Designing an antibody Fv against an isomerase from Streptomyces termitum

Target isomerase: MPQIAVDHSAPLDRRGFALALHALLAEATGVPAAACTTRFRRVEEAFTGTGTAERAVAHVDIVLRYGRHDDAKRRISKAVLALLRGHLAPPGDARLSVEIRDFENSYVEG

Starting Fv, numbered sequentially along its heavy (H:) and light (L:) chains: VH: QVQLQQSGAELMKPGASVKISCKATGYISDLNFLEWVKQRPGHGLEWIGEIDLDDLRTNYNEKFKGKATFTADTSSNTAYMQLSSLTSEDSAVYYCARIPVLKVEKGSYWGQGTSVTVSS VL: DIKMTQSPSSMYASLGERVTITCKASQDISKWLSWFQQKPGKSPKTLIYRASNLADGVPSRFSGSGSGQDYSLTISSLEYEDMGIYYCLQTDGLPWTFGSGTKLEIK

Folding the sequences together gives this model.
């Protein structure tokens, strides 16, 4: 049920990251890892800061069922950020970000 | 190896303020949160609160709001807790700690403790 | 606040004995529970996090279990170095709250 999207231009061990991420979320939320879906989307071009230098990016967007305090979501997000950094392949100076949001009540699965 | 080194023991008068430091040494790139813990003799451990070392956001145990104030100086890798309006109930050993709550968090570190004694 | 009821408050046990210490939370804490050991004059040391995960450098004779409101720490075969005070801590909700501690002494 957790839905994850990863937008990145930074080289990333996609499979390794997704498997580790699903395990982390299962621990943190109690939802089985098998219920997690991670989609990867390639960023063709990214500009950061003043726009004069192109810096690699990776952003992880995680949507979960509601019911967690913002502090809990923040702790999970920081753990995901560290995990993301560890799966850069090769390691490098990329701008990384993670956000956790709650599903709206309109969310349904098929 | 990360170590948390706290400032030395303090003998204080009632009504004064004290500032305890906690310096992280070694590799600290993933030290996101720092917890502060109080221990009075015979009273066990009590969580005072925490500071996020990345953006300096704080969470306080309601019991310590107005008593404890957390700050940090990221340039020196040092966190601080100030205790105000000291009373004899503030006499305790105070710890700073990094307490992992997820498997991916690799390190558990506790400072050596700072003894604060408040006397008349 | 989530109340943690820790039992027993103190106990004596023999070397090699299996020791179990329990904590009960006032509500379901979804395995967000840690165990600590504190030896006299020393800082606490993390033993277990997330109910059952052994912290680095902790001997395998220590284990944690539980779910919902009920959690336990087990020492499979007590050693002399295991004397001290044991605390649980719930990390499910703010404020984080410790159990009152269990003093473990060897007969």
């Amino acid at each position: 049920m957790p839905q994850i999207a990863v937008d990145h231009s930074a080289p990333l061990d996609r499979r390794g990251f997704a498997l580790a991420l699903h395990a982390l979320l299962a621990e943190a939320t109690g939802v089985p890892a098998a219920a997690c879906t991670t989609r990867f989307r390639r960023v063709e071009e990214a500009f950061t800061g003043t726009g004069t230098a192109e810096r690699a990016v990776a952003h992880v967007d995680i949507v979960l069922r509601y019911g967690r305090h913002d502090d809990a979501k923040r702790r999970i997000s920081k753990a995901v950020l560290a995990l993301l950094r560890g799966h850069l392949a090769p390691p490098g100076d990329a701008r990384l970000s993670v956000e956790i949001r709650d599903f709206e009540n309109s969310y349904v699965e098929g | 190896q990360v170590q948390l080194q706290q400032s030395g023991a303090e003998l204080m008068k009632p009504g004064a303020s004290v500032k305890i430091s906690c310096k992280a040494t070694g590799y600290i790139s993933d030290l996101n949160f720092l917890e502060w813990v109080k221990q009075r003799p015979g009273h066990g451990l009590e969580w005072i609160g925490e500071i996020d070392l990345d953006d300096l956001r704080t969470n306080y145990n309601e019991k310590f709001k107005g008593k404890a104030t957390f700050t940090a100086d990221t340039s020196s890798n040092t966190a601080y807790m100030q205790l105000s309006s000291l009373t004899s109930e503030d006499s305790a050993v105070y710890y700073c700690a990094r307490i992992p709550v997820l498997k991916v968090e690799k390190g558990s570190y506790w400072g050596q403790g700072t003894s604060v004694t408040v006397s008349s | 606040d989530i109340k943690m009821t820790q039992s027993p408050s103190s106990m004596y046990a023999s070397l090699g004995e299996r020791v179990t210490i329990t904590c009960k939370a006032s509500q379901d804490i979804s395995k967000w529970l840690s165990w600590f050991q504190q030896k006299p004059g020393k800082s606490p040391k993390t033993l277990i996090y997330r109910a059952s995960n052994l912290a680095d450098g902790v001997p395998s004779r220590f284990s944690g279990s539980g779910s919902g409101q009920d959690y336990s720490l087990t020492i499979s075969s007590l050693e002399y170095e295991d004397m001290g005070i044991y605390y649980c801590l719930q990390t499910d909700g703010l404020p984080w709250t410790f159990g009152s501690g269990t003093k473990l002494e060897i007969k």

All structures and binding changes here are predictions from a computational model, not measurements.

How would you describe the impact of H:F33W with H:E35L, where H:F33 rests against the target's R75 and K78, and H:E35 forms a salt bridge with R75? Negligible, the model suggests. The tryptophan extends the packing to R74, while the leucine makes no lasting contact. The extra packing may offset the lost bridge, or neither may matter much. The starting design remains the template.

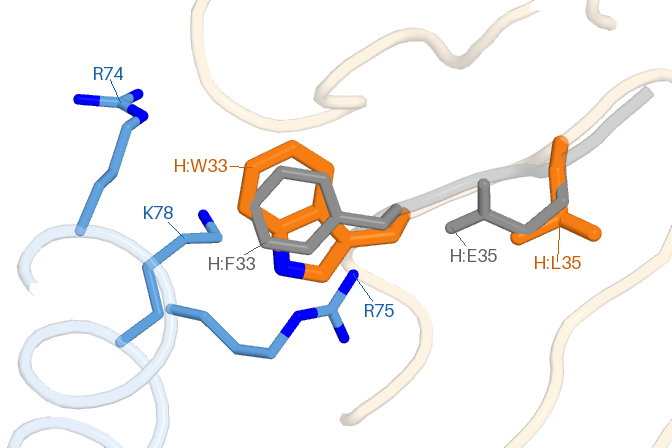
H:F33W and H:E35L near R74, R75 and K78, with old side chains in gray, new ones in orange and target residues in blue. Dashes in these pictures mark polar contacts in a single prediction; the discussion ignores those that don't recur across predictions.

Is binding better after H:L102D, which replaces a leucine lying against the target's E27 and A28? No, it is predicted to be far worse, and the edit is dropped. The model cannot place this variant reliably, so its contacts are unknown. Aspartate probably fares badly because it removes nonpolar packing and puts negative charge beside E27.

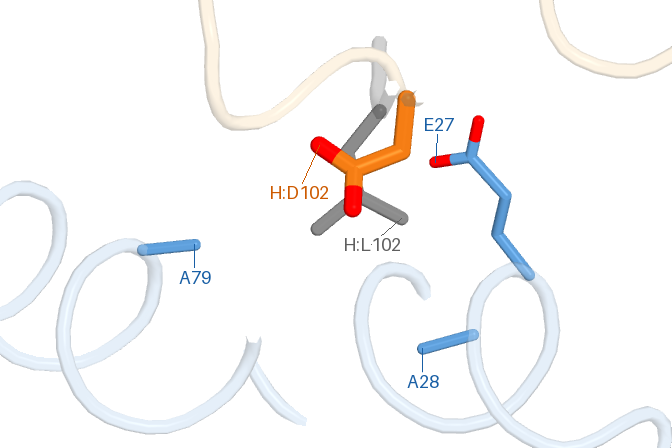
H:L102D near E27, A28 and A79, with the variant laid onto the template's pose.

Does H:D54Q with H:L102P help, hurt or make no difference, given that H:D54 pairs with the target's K78 and H:L102 meets E27 and A28? It is neutral in the prediction, so the template stays. Glutamine only grazes K78. Proline sits against A28, R75 and I76, while H:K103 and L:R50 lose hydrogen bonds to E27. Unlike aspartate, proline keeps position 102 nonpolar, which may explain the tolerance.

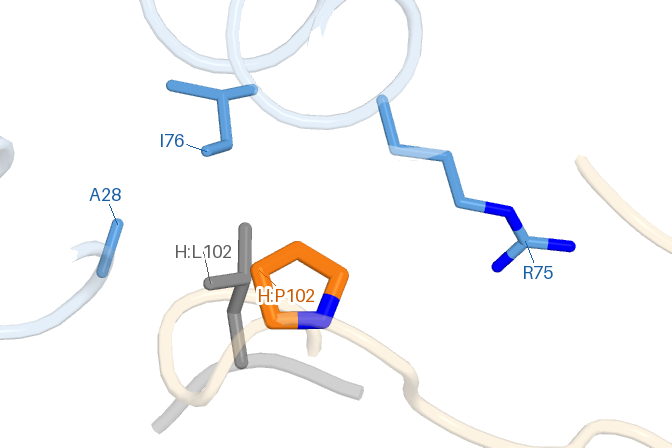
H:L102P near A28, R75 and I76, with the old binder laid onto the new pose.

What's the verdict on H:V104I, at a valine touching the target's L24? Favourable: predicted binding improves, and this variant becomes the template. Isoleucine keeps L24 and also reaches A79 and L83. Its additional carbon probably fills out a hydrophobic patch on the target's helices.

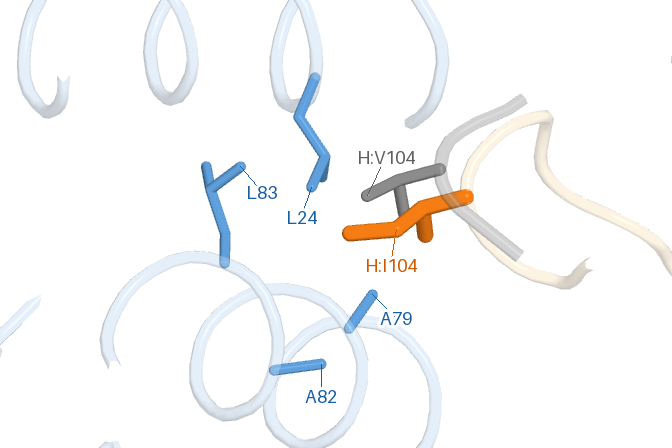
H:V104I near L24, A79, A82 and L83.

Is it true, as a colleague guesses, that H:E105K, which replaces a glutamate bridged to the target's R75, lowers predicted binding? Yes, by a large margin, so the template keeps its glutamate. Lysine merely brushes A82. The H:I99 backbone also loses its bond to R75, and H:D30 and H:L31 lose R85 and K78. Reversing the charge likely turns attraction to R75 into repulsion and unsettles neighbouring contacts.

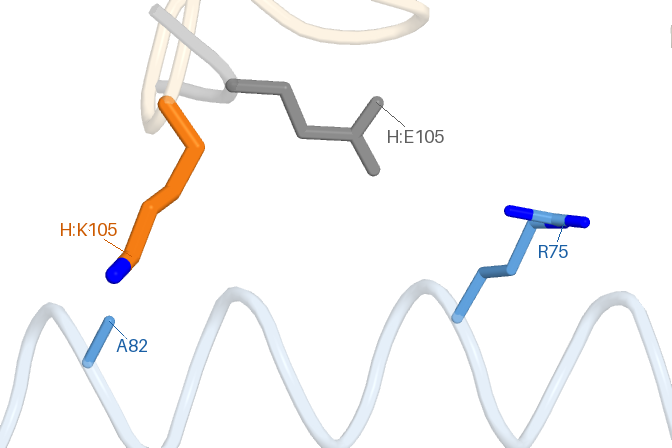
H:E105K near R75 and A82.

What impact does H:K103E have, at a residue whose backbone hydrogen-bonds to the target's E27? Most likely a negligible one on computed binding, and it is not kept. The bond survives, although the glutamate now sits near a like charge. A backbone bond needs no particular side chain, and new contacts with A82 and R68 elsewhere may offset any repulsion.

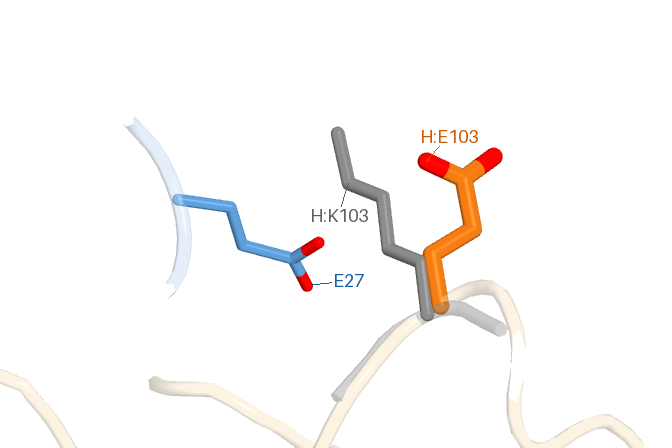
H:K103E near E27.

Is binding better or not after L:D92W, at an aspartate with no stable target contact? Better, the model predicts, and this is the new template. Tryptophan lies against the target's R68, while L:W32 gains A72 and I76, and H:L102 gains I76. A broad aromatic ring suits arginine's long, flat-ended side chain, which plausibly explains the gain.

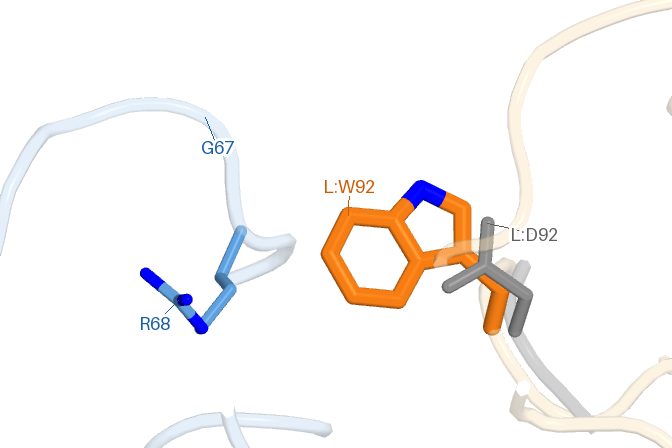
L:D92W near G67 and R68.

How would you rate H:V101L, at a valine resting on the target's R75: helpful, harmful or neutral? Neutral, as modelled, leaving the template unchanged. Leucine rests on R75 too, so either nonpolar side chain seems adequate. Elsewhere, the light chain gains packing on A28 but loses some on E27, A72 and R75.

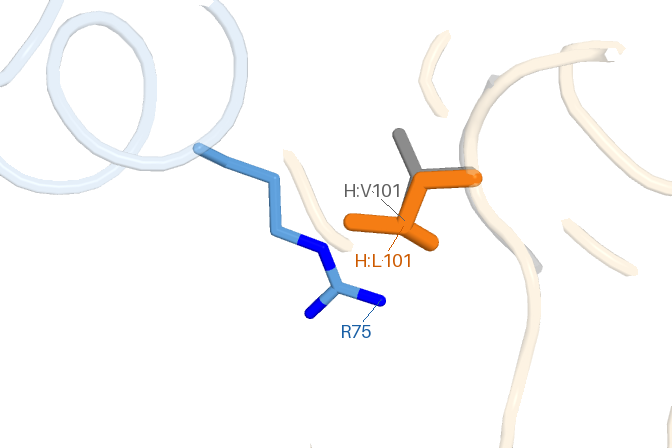
H:V101L near R75.

What's the verdict on L:Y49D, at a framework tyrosine with no persistent hold on the target? Neutral: predicted binding is about the same, and the edit is left behind. Aspartate makes no regular contact either, so this position appears to contribute little to the interface.

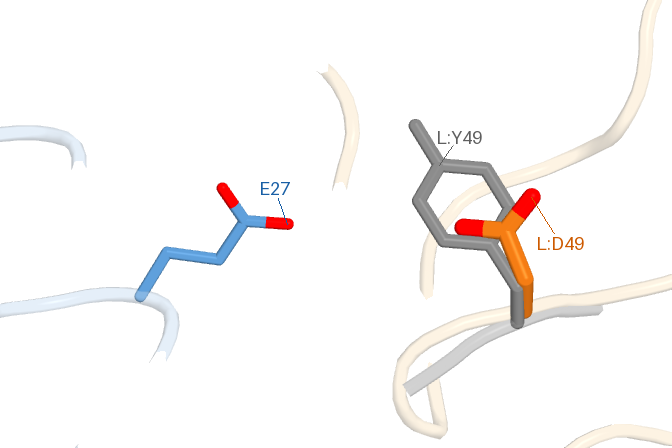
L:Y49D near E27.

H:D30 only skims the target's R85, and L:W92 lies against R68. Would a colleague be justified in expecting H:D30E with L:W92Y to bind more poorly? No, computed binding is comparable, and the template stands. The longer glutamate bridges to R85 and touches A82. Tyrosine keeps the R68 packing and makes backbone bonds to R68 and H69, but L:W32 loses A72, I76 and its bond to A28. Gains and losses may cancel.

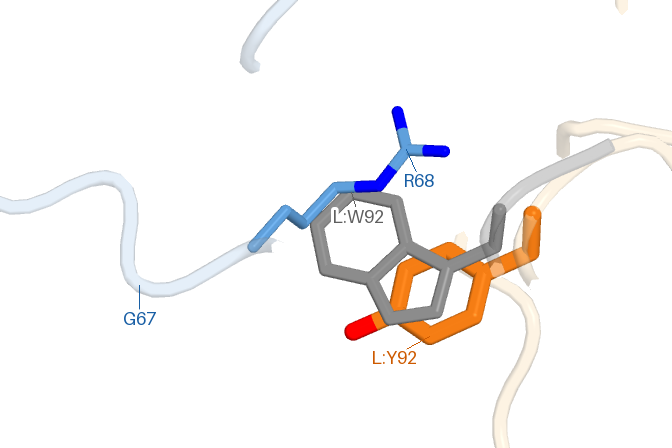
L:W92Y near G67 and R68.

In the template, H:D30 skims the target's R85, H:L31 packs against K78 and A79, H:D52 bridges R74 and K78, and L:R50 holds E27 by packing, a salt bridge and a hydrogen bond. How would you describe the joint impact of H:D30Y, H:L31S, H:D52A and L:R50Q? Negative, according to the prediction, and none is kept. Tyrosine meets A82, serine loses contact, alanine hardly reaches R74 or K78, and glutamine retains only the bond to E27's backbone. H:D55 picks up K78, yet the lost charge pairs and packing probably outweigh that. No single edit can be blamed.

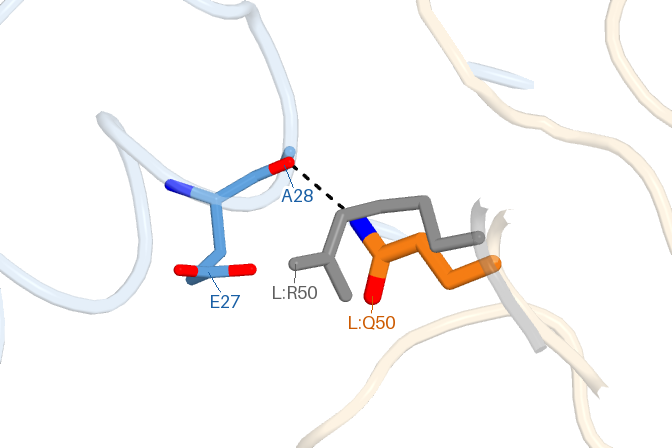
L:R50Q near E27 and A28.

Is binding better after H:D52E, at the aspartate bridging the target's R74 and K78? Not better; it is predicted to be essentially unchanged, so aspartate stays. Glutamate preserves these bridges and packs against K78. H:D55 also gains K78, while H:N59 loses its bond to D71. Either acid seems able to serve this basic patch.

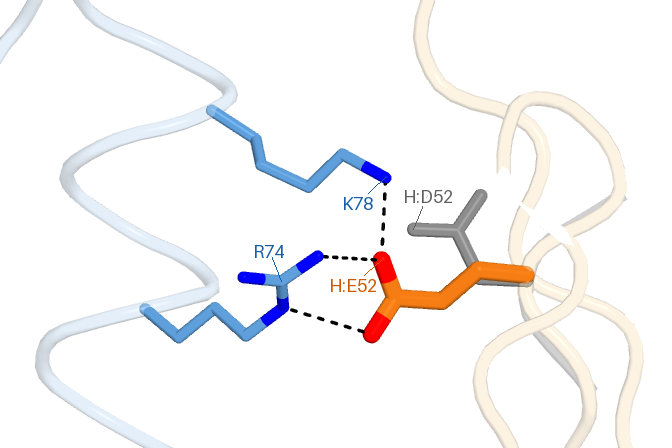
H:D52E near R74 and K78.

Does H:V101L with L:G93D help, hurt or do neither, where H:V101 rests on the target's R75 and L:G93 has no settled contact? It helps in the model, and both edits enter the template. Leucine stays on R75, and aspartate only lightly touches R68 and H69. However, L:W32 now packs against R68, and the backbones of L:T91 and L:W92 bond to it, while some contacts with A28, A72 and I76 go. Since H:V101L alone was neutral, L:G93D seems to make the difference, alone or with leucine, perhaps by steadying its loop near the positive R68.

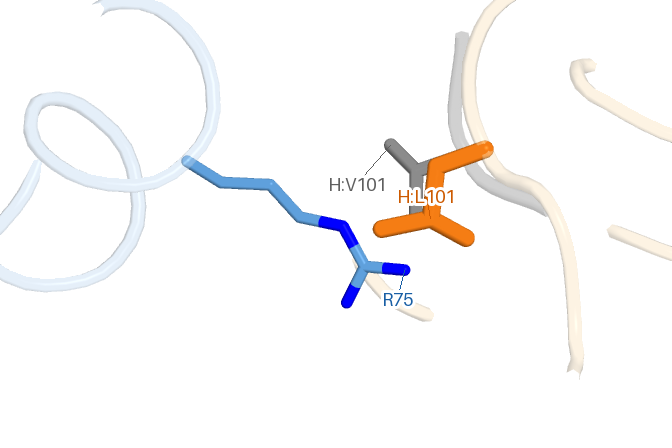
H:V101L near R75.

What's the verdict on H:N59I with H:I104P, where H:N59 hydrogen-bonds to the target's D71 and H:I104 covers L24, A79, A82 and L83? Unfavourable, with weaker predicted binding, so both are discarded. Isoleucine at 59 touches D71 without bonding to it. Proline keeps L24 and A79 but loses A82 and L83, and neighbouring H:K103 loses its backbone bond to E27. Proline may be too short and rigid here, though the edits' effects cannot be separated.

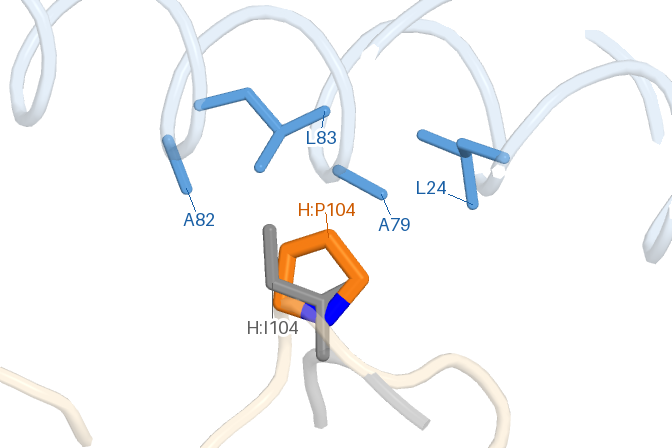
H:I104P near L24, A79, A82 and L83.

H:L34 and H:L56 make no lasting target contact, H:R57 lies against the like-charged R74 of the target, and L:L94 touches H69 and D71. Is it true, as a colleague supposes, that combining H:L34I, H:L56G, H:R57H and L:L94F weakens predicted binding? No, the variant is predicted to bind more strongly, and all these edits are kept. Positions 34 and 56 stay out of contact. Histidine still packs against R74 and takes over from H:N59 in bonding to D71, while phenylalanine adds A72. Relieved repulsion and broader packing are plausible causes, but neither is isolated.

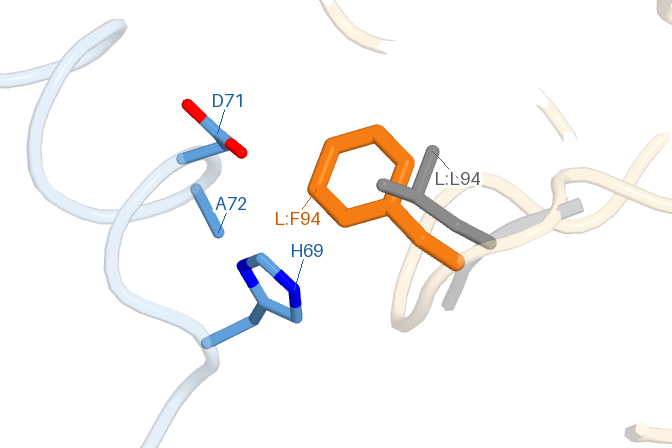
L:L94F near H69, D71 and A72.

This last template is the best design overall, with a confidently modelled interface and far better predicted binding than the start. It carries H:L34I, H:L56G, H:R57H, H:V101L, H:V104I, L:D92W, L:G93D and L:L94F.

Final sequences: VH: QVQLQQSGAELMKPGASVKISCKATGYISDLNFIEWVKQRPGHGLEWIGEIDLDDGHTNYNEKFKGKATFTADTSSNTAYMQLSSLTSEDSAVYYCARIPLLKIEKGSYWGQGTSVTVSS VL: DIKMTQSPSSMYASLGERVTITCKASQDISKWLSWFQQKPGKSPKTLIYRASNLADGVPSRFSGSGSGQDYSLTISSLEYEDMGIYYCLQTWDFPWTFGSGTKLEIK

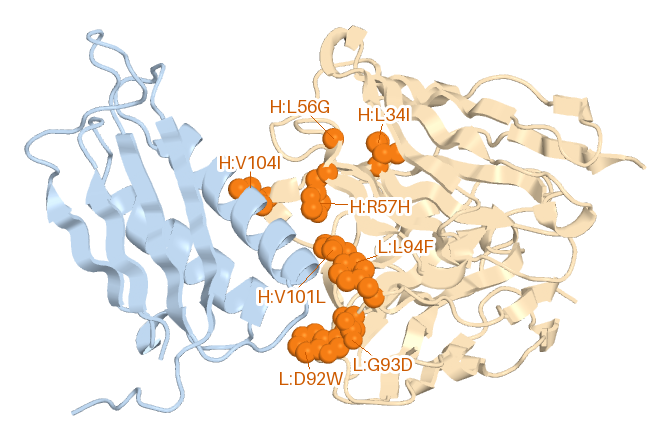
The final complex, with the target in pale blue, the binder in pale orange and side chains that differ from the start as orange spheres.

What does this target want from a binder? The predictions favor acids facing its basic helix: H:E105 at R75, alongside H:E35 and H:E50, and aspartate or glutamate at H:52 for R74 and K78, supported by H:D54 and H:D55. Not every bridge looks essential, since variants lacking H:E35 or H:D54 hold level. The target's E27 is met by L:R50 and the backbone of H:103.

The predictions also favor nonpolar side chains: isoleucine at H:104 for L24 and L83, leucine or perhaps proline at H:102 beside A28, and an aromatic at L:92 against R68, with aspartate next to it at L:93. H:H57 and L:F94 suit the region around D71, though they are supported only as part of a group.

Above all, the predictions argue against lysine at H:105 and aspartate at H:102. With less certainty, they disfavor combining proline at H:104 with isoleucine at H:59, or stripping the contacts of H:L31, H:D52 and L:R50 together.